An arginine midway along a helix is the most distinctive residue of this site, one of several that give it a strongly positive character. The target was the Halobacterial output domain-containing protein from Halobacteriales, possibly a single domain of it, and the binder was a 91-residue minibinder. All structures and binding effects were computed, not measured.

Target sequence: MGGETLRRAGIRLEEASETVENGLISKRLARLADQCRSLADRDPDADQLARLETTIRSASRRLDGDVAVTVRRAGQDVVVYRDQRE

Starting design: SKLEKLEKLRKAVAELVKKFPGKKDPASILKRAVGKVDDALTKGKGTKDEVLTILDDAEDAVIEYSSKDPVANAVMDLLIEFHNFFENYFN

The predicted pose of the binder on its target:
């Protein structure tokens, strides 16, 4: 059940990676999407989740408009996942 | 094997850094990041969180370069490979 929240974050990040024009940002968003999906299959600790949330938030600050909202919502999904586990 | 994959990644870093030795080249970010990771692992204090934070910080720094810069793109690709390697290695 909890893994679905983190997988949703991954879906949002992958969609954002396909939308952004900056190829370096696109690559980073795709990596973050892969990380969300990989961690959903495992039992990530609080430090891993906090780092993931921080990195997603940092990425969203470099974006504008709807894509920034999408990335911020992925960060919210990580927070929800962490709260559900703890 | 994990050691063989890590060695291939280290060789790729060495080749890239050798080609682009300038202080303002994105390769310098990669060189410093790999050095910090190596230091963390050698001192026996290299937690997964510490290593991945070093790599995430390096990725953030590389984004400041032009997205058309082939060196910045090669550096980003290698940083991502290192991140994926260490994310899976410590589990």
């Amino acid at each position: 059940m909890g893994g679905e929240t983190l997988r949703r974050a991954g879906i949002r990040l992958e969609e954002a990676s396909e939308t952004v024009e900056n190829g370096l940002i696109s690559k980073r968003l795709a990596r973050l999407a892969d990380q969300c999906r990989s961690l959903a299959d495992r039992d990530p600790d609080a430090d891993q989740l906090a780092r993931l949330e921080t990195t997603i938030r940092s990425a969203s600050r470099r974006l504008d408009g709807d894509v920034a909202v999408t990335v911020r919502r992925a960060g919210q999904d990580v927070v929800v996942y962490r709260d559900q586990r703890e | 094997s994990k050691l063989e994959k890590l060695e291939k990644l280290r060789k790729a870093v060495a080749e890239l850094v050798k080609k682009f030795p300038g202080k303002k080249d994105p390769a310098s970010i990669l060189k410093r990041a790999v050095g910090k990771v190596d230091d963390a692992l050698t001192k026996g204090k290299g937690t997964k969180d510490e290593v991945l934070t070093i790599l995430d910080d390096a990725e953030d720094a590389v984004i400041e370069y032009s997205s058309k810069d082939p060196v910045a793109n090669a550096v980003m690709d290698l940083l991502i490979e290192f991140h994926n390697f260490f994310e899976n290695y410590f589990n």

That arginine, Arg31, faced the binder's third and fourth helices. From the third, Asp49, Asp56, Glu59, Asp60 and Glu64 formed a web of salt bridges to target Arg28, Arg31, Arg51 and Arg62, while Ile63 lay against target Ile25 and Arg62. The fourth ran past target Leu24, Lys27, Arg31 and Arg42. Each trial made substitutions in the incumbent, the best design up to that point.

## Trial 1: H83A

With H83A, the binder was predicted to bind the target less avidly. His83, on the fourth helix, had rested against target Arg31 and hydrogen-bonded to it. Alanine stayed in contact but could not form the bond, which probably accounted for the loss. The starting design was retained.

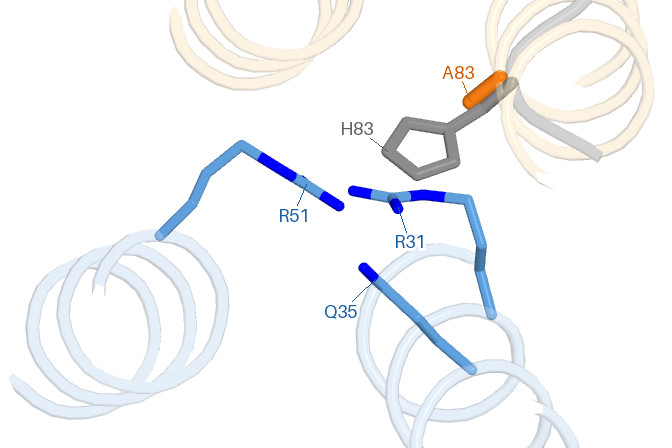
H83A near target Arg31, Gln35 and Arg51, with the old side chain gray, the new one orange and target residues blue. In every panel, a dashed line is a polar contact in that particular model; the text counts only contacts that most of the models share.

## Trial 2: K48P/E87L

Our model suggested that K48P/E87L enhanced recognition of the target. Lys48 on the third helix and Glu87 on the fourth had only grazed the target. Pro48 made no lasting contact, but Leu87 settled against target Gln35, and binder Asn73 came to lie on target Leu24. Trading a loosely placed charge for nonpolar packing may have helped, though neither substitution was tested alone. This design became the incumbent.

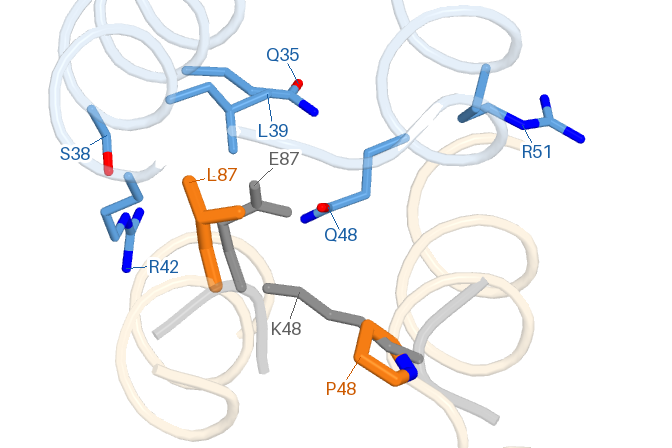
K48P/E87L with target Gln35, Leu39, Arg42 and Gln48.

## Trial 3: S67L

Applied to the incumbent, S67L strongly disfavored predicted binding. Ser67, in the loop between the two contacting helices, had fitted against target Asn22 and Leu24. Leucine touched only Asn22, and binder Asn73 also lost Leu24. The larger side chain may have been too bulky for this corner, and it was discarded.

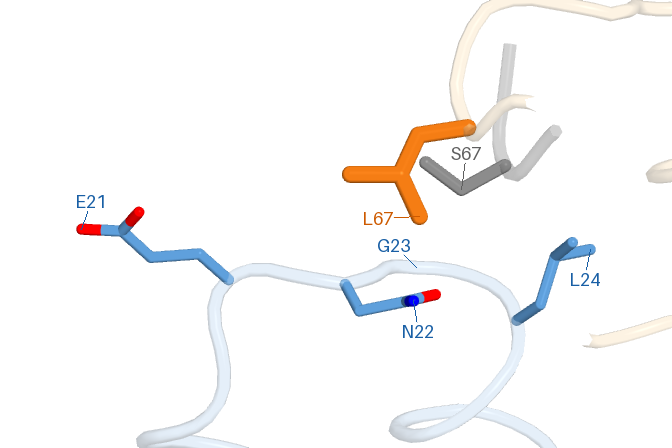
S67L beside target Asn22, Gly23 and Leu24.

## Trial 4: E64D

With E64D, the binder was expected to bind more avidly. Both acids, at the end of the third helix, formed a salt bridge to target Arg62, so the contacts did not explain the gain. Aspartate is one methylene shorter and may give up less freedom in making the same pair. The substitution was carried forward.

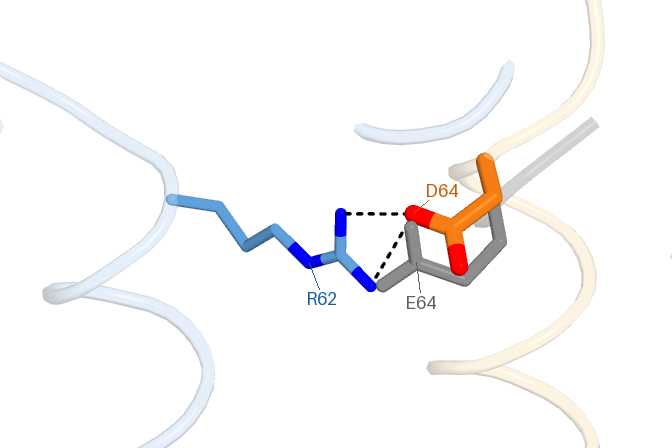
E64D opposite target Arg62.

## Trial 5: D60P/Y65H/A72R/N73D

Our model suggested that D60P/Y65H/A72R/N73D severely hindered recognition. Binder Asp60 had bridged target Arg28 and Arg62, Tyr65 had brushed target Leu24, and Ala72 and Asn73 had rested on it, with Asn73 also bonding to target Lys27. The variant could not be placed reliably on the target, leaving its contacts unknown. A proline within a helix and an arginine near a positive surface were both plausible liabilities. The incumbent stood.

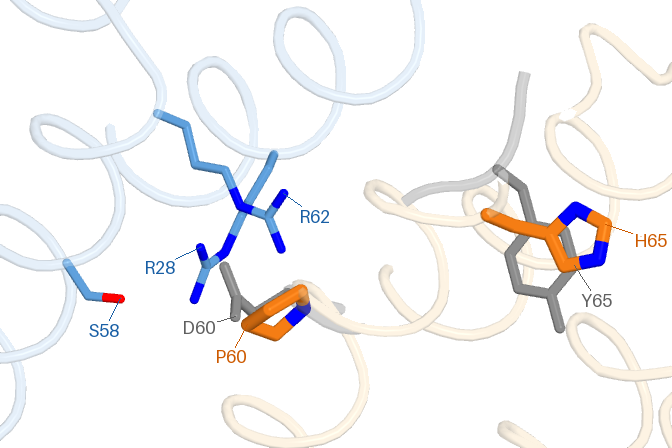
D60P and Y65H, with the variant laid onto the earlier design's pose, shown with target Arg28, Ser58 and Arg62.

## Trial 6: I63K/N84S

Applied to the incumbent, I63K/N84S was computed to disfavor binding heavily. Binder Ile63 had nestled among target Leu24, Ile25 and Arg62. Lysine lost the two hydrophobic partners and brought a positive charge close to target Arg28 and Arg62, while binder Asp56 and Glu59 also shed contacts. Ser84 gave up only a faint touch on target Arg31, so repulsion and lost packing at position 63 seemed the likelier cause. The pair was rejected.

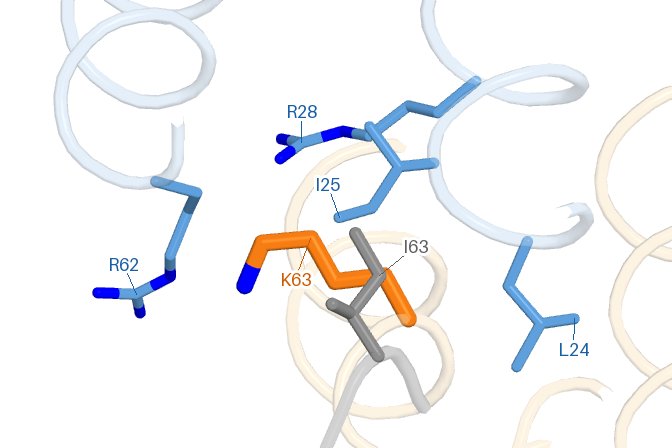
I63K among target Leu24, Ile25, Arg28 and Arg62.

## Trial 7: D49W/I63M

With D49W/I63M, the binder was predicted to bind much as before. Trp49 exchanged a salt bridge to target Arg51 for contact with target Asp47. Met63 kept target Ile25 and Arg62 and reached Arg28 instead of Leu24. Either both changes were tolerated or their effects cancelled, and neither was kept.

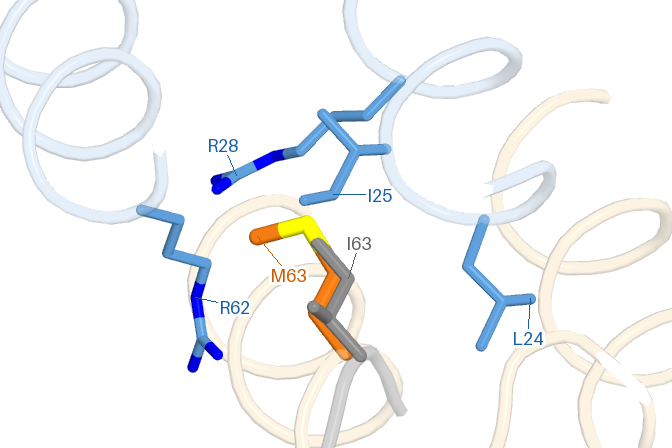
I63M with target Leu24, Ile25, Arg28 and Arg62.

## Trial 8: D49S/L52F/E81A/N84S

Our model suggested that D49S/L52F/E81A/N84S enhanced recognition. On the third helix, Asp49 had paired with target Arg51 and Leu52 had leaned on it. On the fourth, Asn84 had skimmed target Arg31 and Glu81 had no stable partner. None of the replacements held a steady contact, so the interface offered no clear explanation. All four passed into the incumbent.

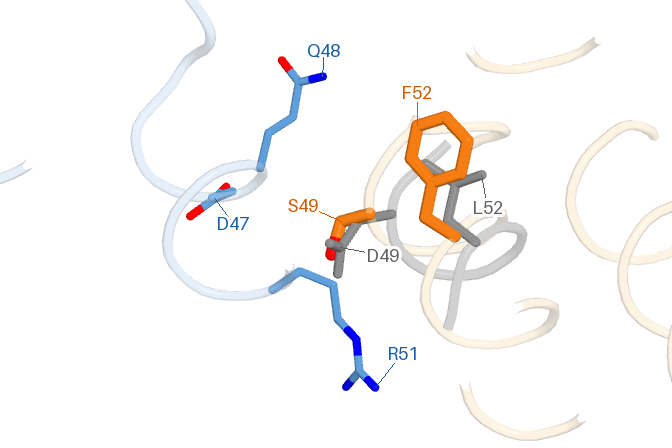
D49S and L52F near target Asp47, Gln48 and Arg51.

## Trial 9: D56E/D64A

Applied to the incumbent, D56E/D64A disfavored modelled binding. Glu56, in the middle of the third helix, retained aspartate's links to target Arg51 and Thr55 but lost the salt bridge to Arg31 and the backbone hydrogen bond with Arg28. Ala64 could no longer pair with target Arg62. Either loss of charge pairing could have been responsible, and both aspartates stayed.

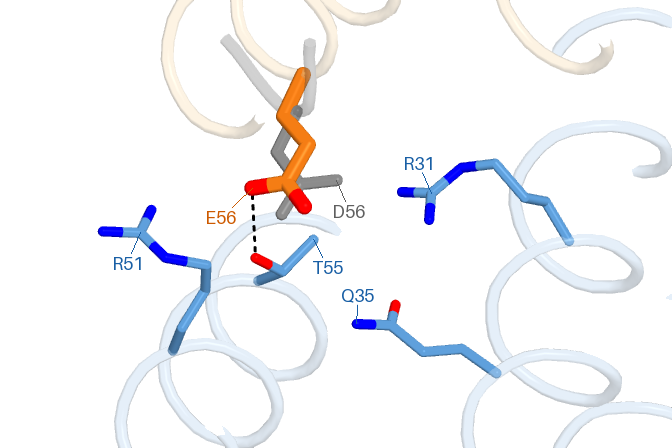
D56E amid target Arg31, Gln35, Arg51 and Thr55.

## Trial 10: E59Y

With E59Y, the binder was expected to bind far less avidly. Glu59, on the third helix, had formed salt bridges to both target Arg28 and Arg31, whereas tyrosine merely lay against Arg28. Binder Asp56 also lost its bonds to target Arg31 and Thr55, although it gained a salt bridge to Arg28. This single change suggested that the carboxylate both paired with the arginines and helped organize neighboring contacts. Glu59 was retained.

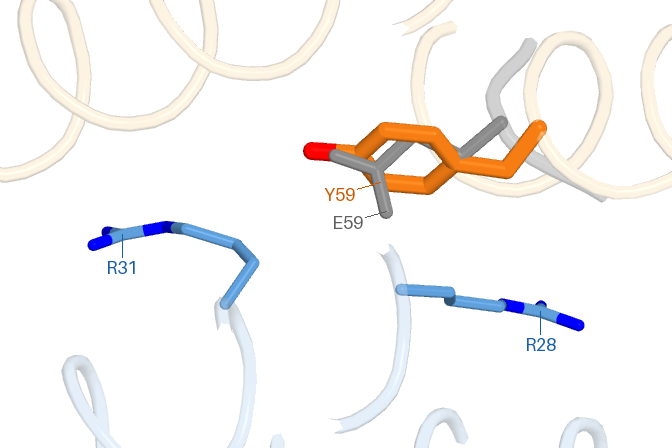
E59Y facing target Arg28 and Arg31.

## Trial 11: E59Q/I80V/H83F/N91E

Our model suggested that E59Q/I80V/H83F/N91E greatly hindered recognition. Gln59 hydrogen-bonded to target Arg28 but formed neither salt bridge. Val80 lost target Lys27, Phe83 met target Thr55 in place of Arg31 and Gln35, and Glu91 let go of target Arg42. The whole binder shifted as well. The result fitted a need for charge at position 59 without isolating it, and the set was dropped.

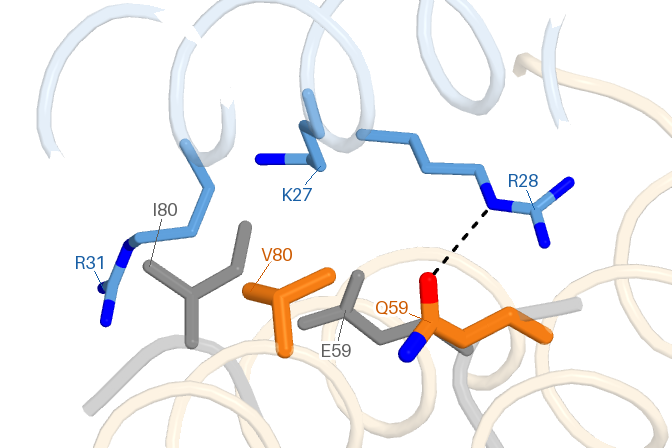
E59Q and I80V with target Lys27, Arg28 and Arg31.

## Trial 12: I63L

Applied to the incumbent, I63L was predicted to be binding-neutral. Leucine touched target Leu24, Ile25 and Arg62 just as isoleucine had, suggesting that this patch accepted either branching pattern in a nonpolar side chain. Ile63 remained.

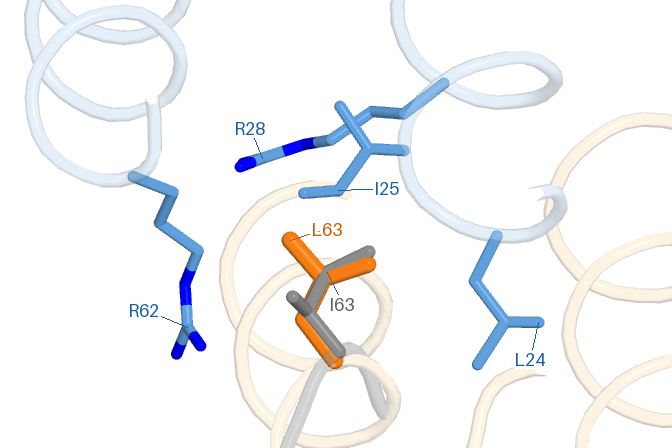
I63L against target Leu24, Ile25, Arg28 and Arg62.

## Trial 13: I80Y/N91E

With I80Y/N91E, the modelled binder bound about as well as before. Ile80, on the fourth helix, had covered target Lys27 and Arg31, and the tyrosine ring instead covered Ala30, Arg31 and Asp34. At the binder's C terminus, Glu91 scarcely reached target Arg42, on which asparagine had rested. Contacts elsewhere were both gained and lost, perhaps in balance. The incumbent was unchanged.

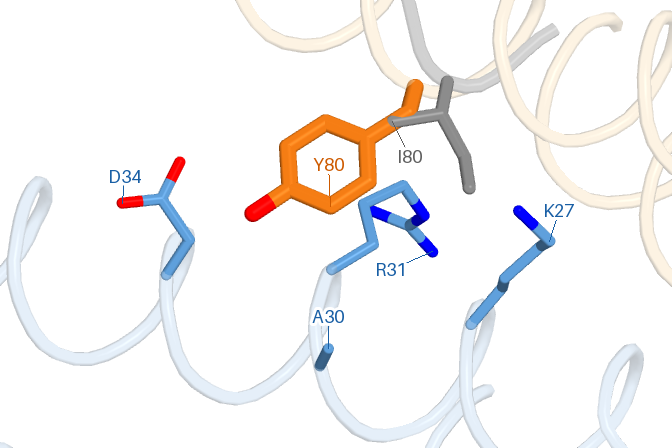
I80Y alongside target Lys27, Ala30, Arg31 and Asp34.

## Trial 14: I63M/S84D

Our model suggested that I63M/S84D hindered recognition. Met63 kept isoleucine's partners and added a backbone hydrogen bond with target Arg62. Asp84 came just within reach of target Arg31, where serine had made no stable contact, and binder Asp56 lost its packing against target Thr55. These small changes did not clearly explain the decline. Methionine had appeared in a neutral pair in trial 7, which cast some suspicion on Asp84. Neither was adopted.

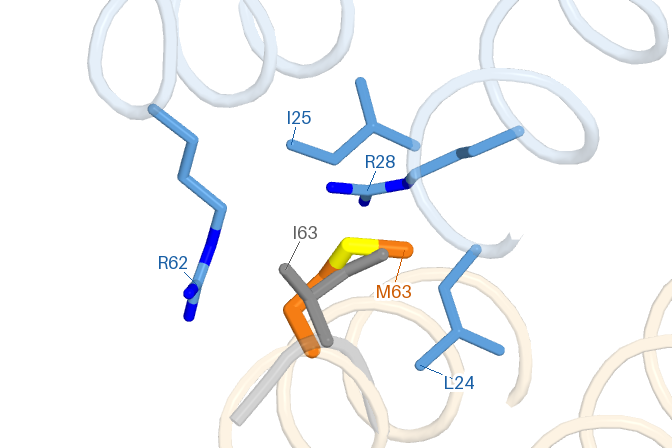
I63M beside target Leu24, Ile25, Arg28 and Arg62.

## Trial 15: I63V/S66D/S67D/I80F

Applied to the incumbent, I63V/S66D/S67D/I80F left computed binding about the same. Val63 traded target Ile25 for Arg28, and Phe80 found the same partners as tyrosine had. In the loop, Asp66 stayed peripheral, while Asp67 preserved contact with target Asn22 and Leu24 and hydrogen-bonded to the backbone of Gly23. A compact polar residue thus appeared to fit where leucine had not. The incumbent stood.

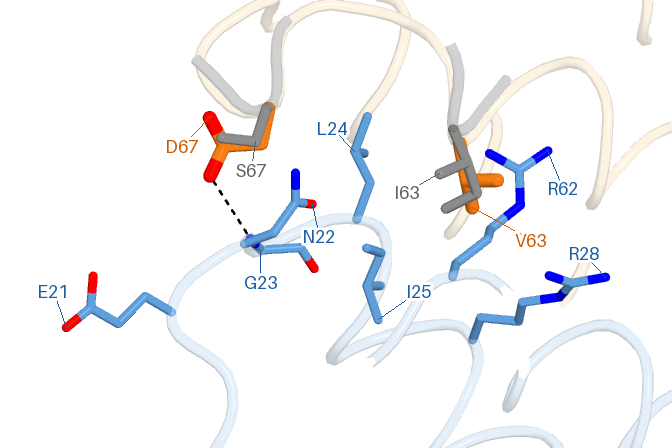
I63V and S67D with target Asn22, Gly23, Leu24, Ile25, Arg28 and Arg62.

## Trial 16: D60E/H83A

With D60E/H83A, the binder was expected to bind much as before. Glu60 maintained aspartate's bonds to target Arg28 and Arg62 and added a hydrogen bond to Ser58. Ala83 lost the bond to target Arg31 and the contact with Gln35. Since H83A alone had hurt the starting design, the longer acid may have compensated, although the background had also changed. The pair was not kept.

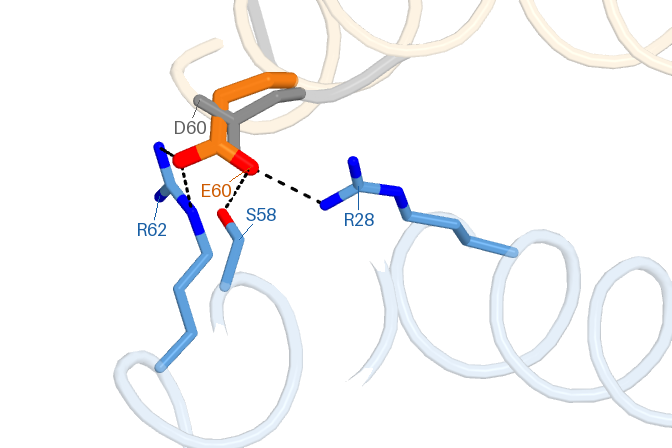
D60E near target Arg28, Ser58 and Arg62.

## Trial 17: H83E/N88Y

Our model suggested that H83E/N88Y hindered recognition. Glu83 replaced histidine's hydrogen bond to target Arg31 with a salt bridge but lost Gln35. Binder Asn88 had only grazed target Arg42, whereas tyrosine lay against it and bonded to target Ser38. The new contacts looked favorable and did not account for the result, a caution against assuming that every added salt bridge helps. Both substitutions were discarded.

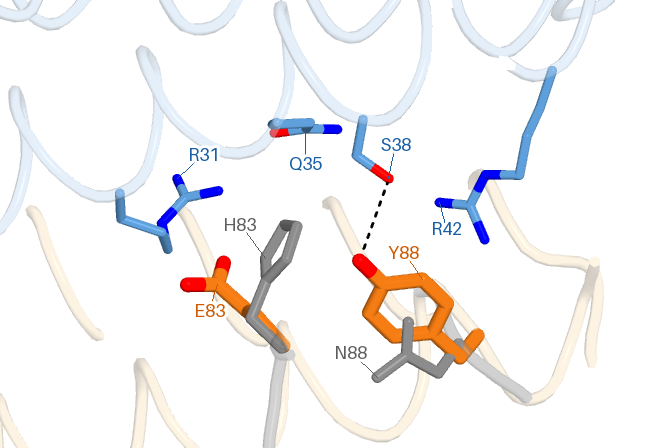
H83E/N88Y along target Arg31, Gln35, Ser38 and Arg42.

## Trial 18: D56G/D60A/I63L/L87V

Applied to the incumbent, D56G/D60A/I63L/L87V sharply disfavored predicted binding. Removing the two aspartates erased their salt bridges to target Arg28, Arg31, Arg51 and Arg62, and glycine may also have loosened the third helix. Val87 lost leucine's hold on target Gln35 and Leu39. Leu63 preserved its position's contacts and had been neutral alone, so the other three changes were the likely cause. None was carried forward.

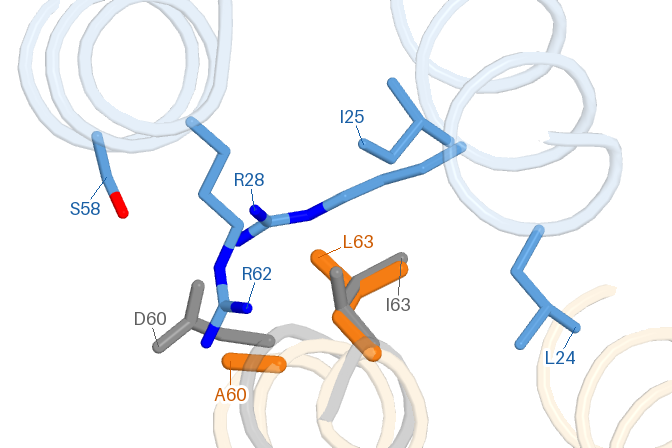
I63L and D60A with target Leu24, Ile25, Arg28, Ser58 and Arg62.

## Trial 19: Y65F

With Y65F, the binder was predicted to bind essentially as before. Either ring at this loop position only brushed target Leu24, so the hydroxyl seemed to contribute little. Tyr65 stayed.

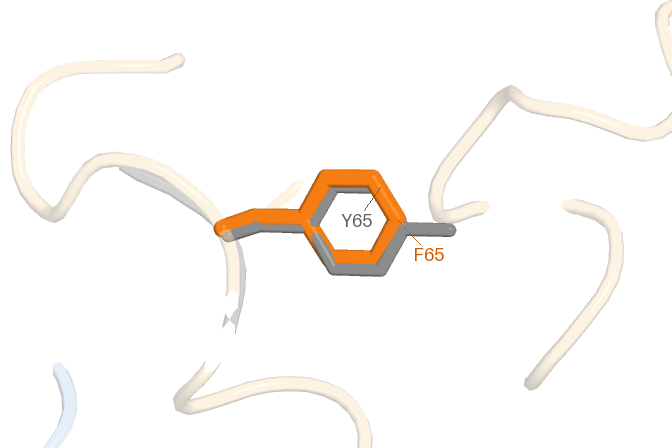
Y65F, with no target residue close enough to be drawn.

## The resulting design

The best design was the incumbent from trial 8, carrying K48P/D49S/L52F/E64D/E81A/N84S/E87L. It was predicted to bind far better than the start, and its interface was modelled with confidence.

Final design: SKLEKLEKLRKAVAELVKKFPGKKDPASILKRAVGKVDDALTKGKGTPSEVFTILDDAEDAVIDYSSKDPVANAVMDLLIAFHSFFLNYFN

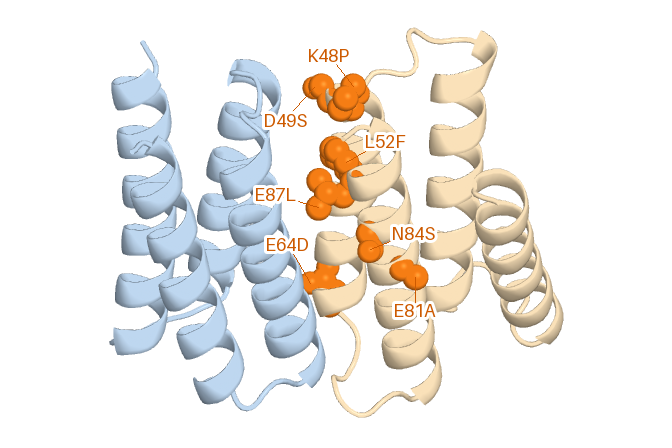
The final complex, with the target pale blue, the binder pale orange and side chains that differ from the start as orange spheres.

The predictions favored an acidic third helix facing the target's arginines: binder Asp56 against Arg31 and Arg51, Glu59 against Arg28 and Arg31, an acid at 60 against Arg28 and Arg62, and aspartate in preference to glutamate at 64. Near target Leu24, they favored a nonpolar residue at binder position 63, where isoleucine and leucine served equally, and a small polar one at 67.

On the fourth helix, the preferred design placed His83 on target Arg31 and Leu87 on target Gln35 and Leu39, while position 80 appeared to accept isoleucine or an aromatic ring. Binder Asn73, Met76 and Asp77 covered target Leu24 and Lys27, though none was tested alone. The predictions argued against removing the central acids or placing a bulky hydrophobe at 67 and, on the evidence of combined substitutions only, against a positive charge at 63 or proline or glycine in the middle of the third helix.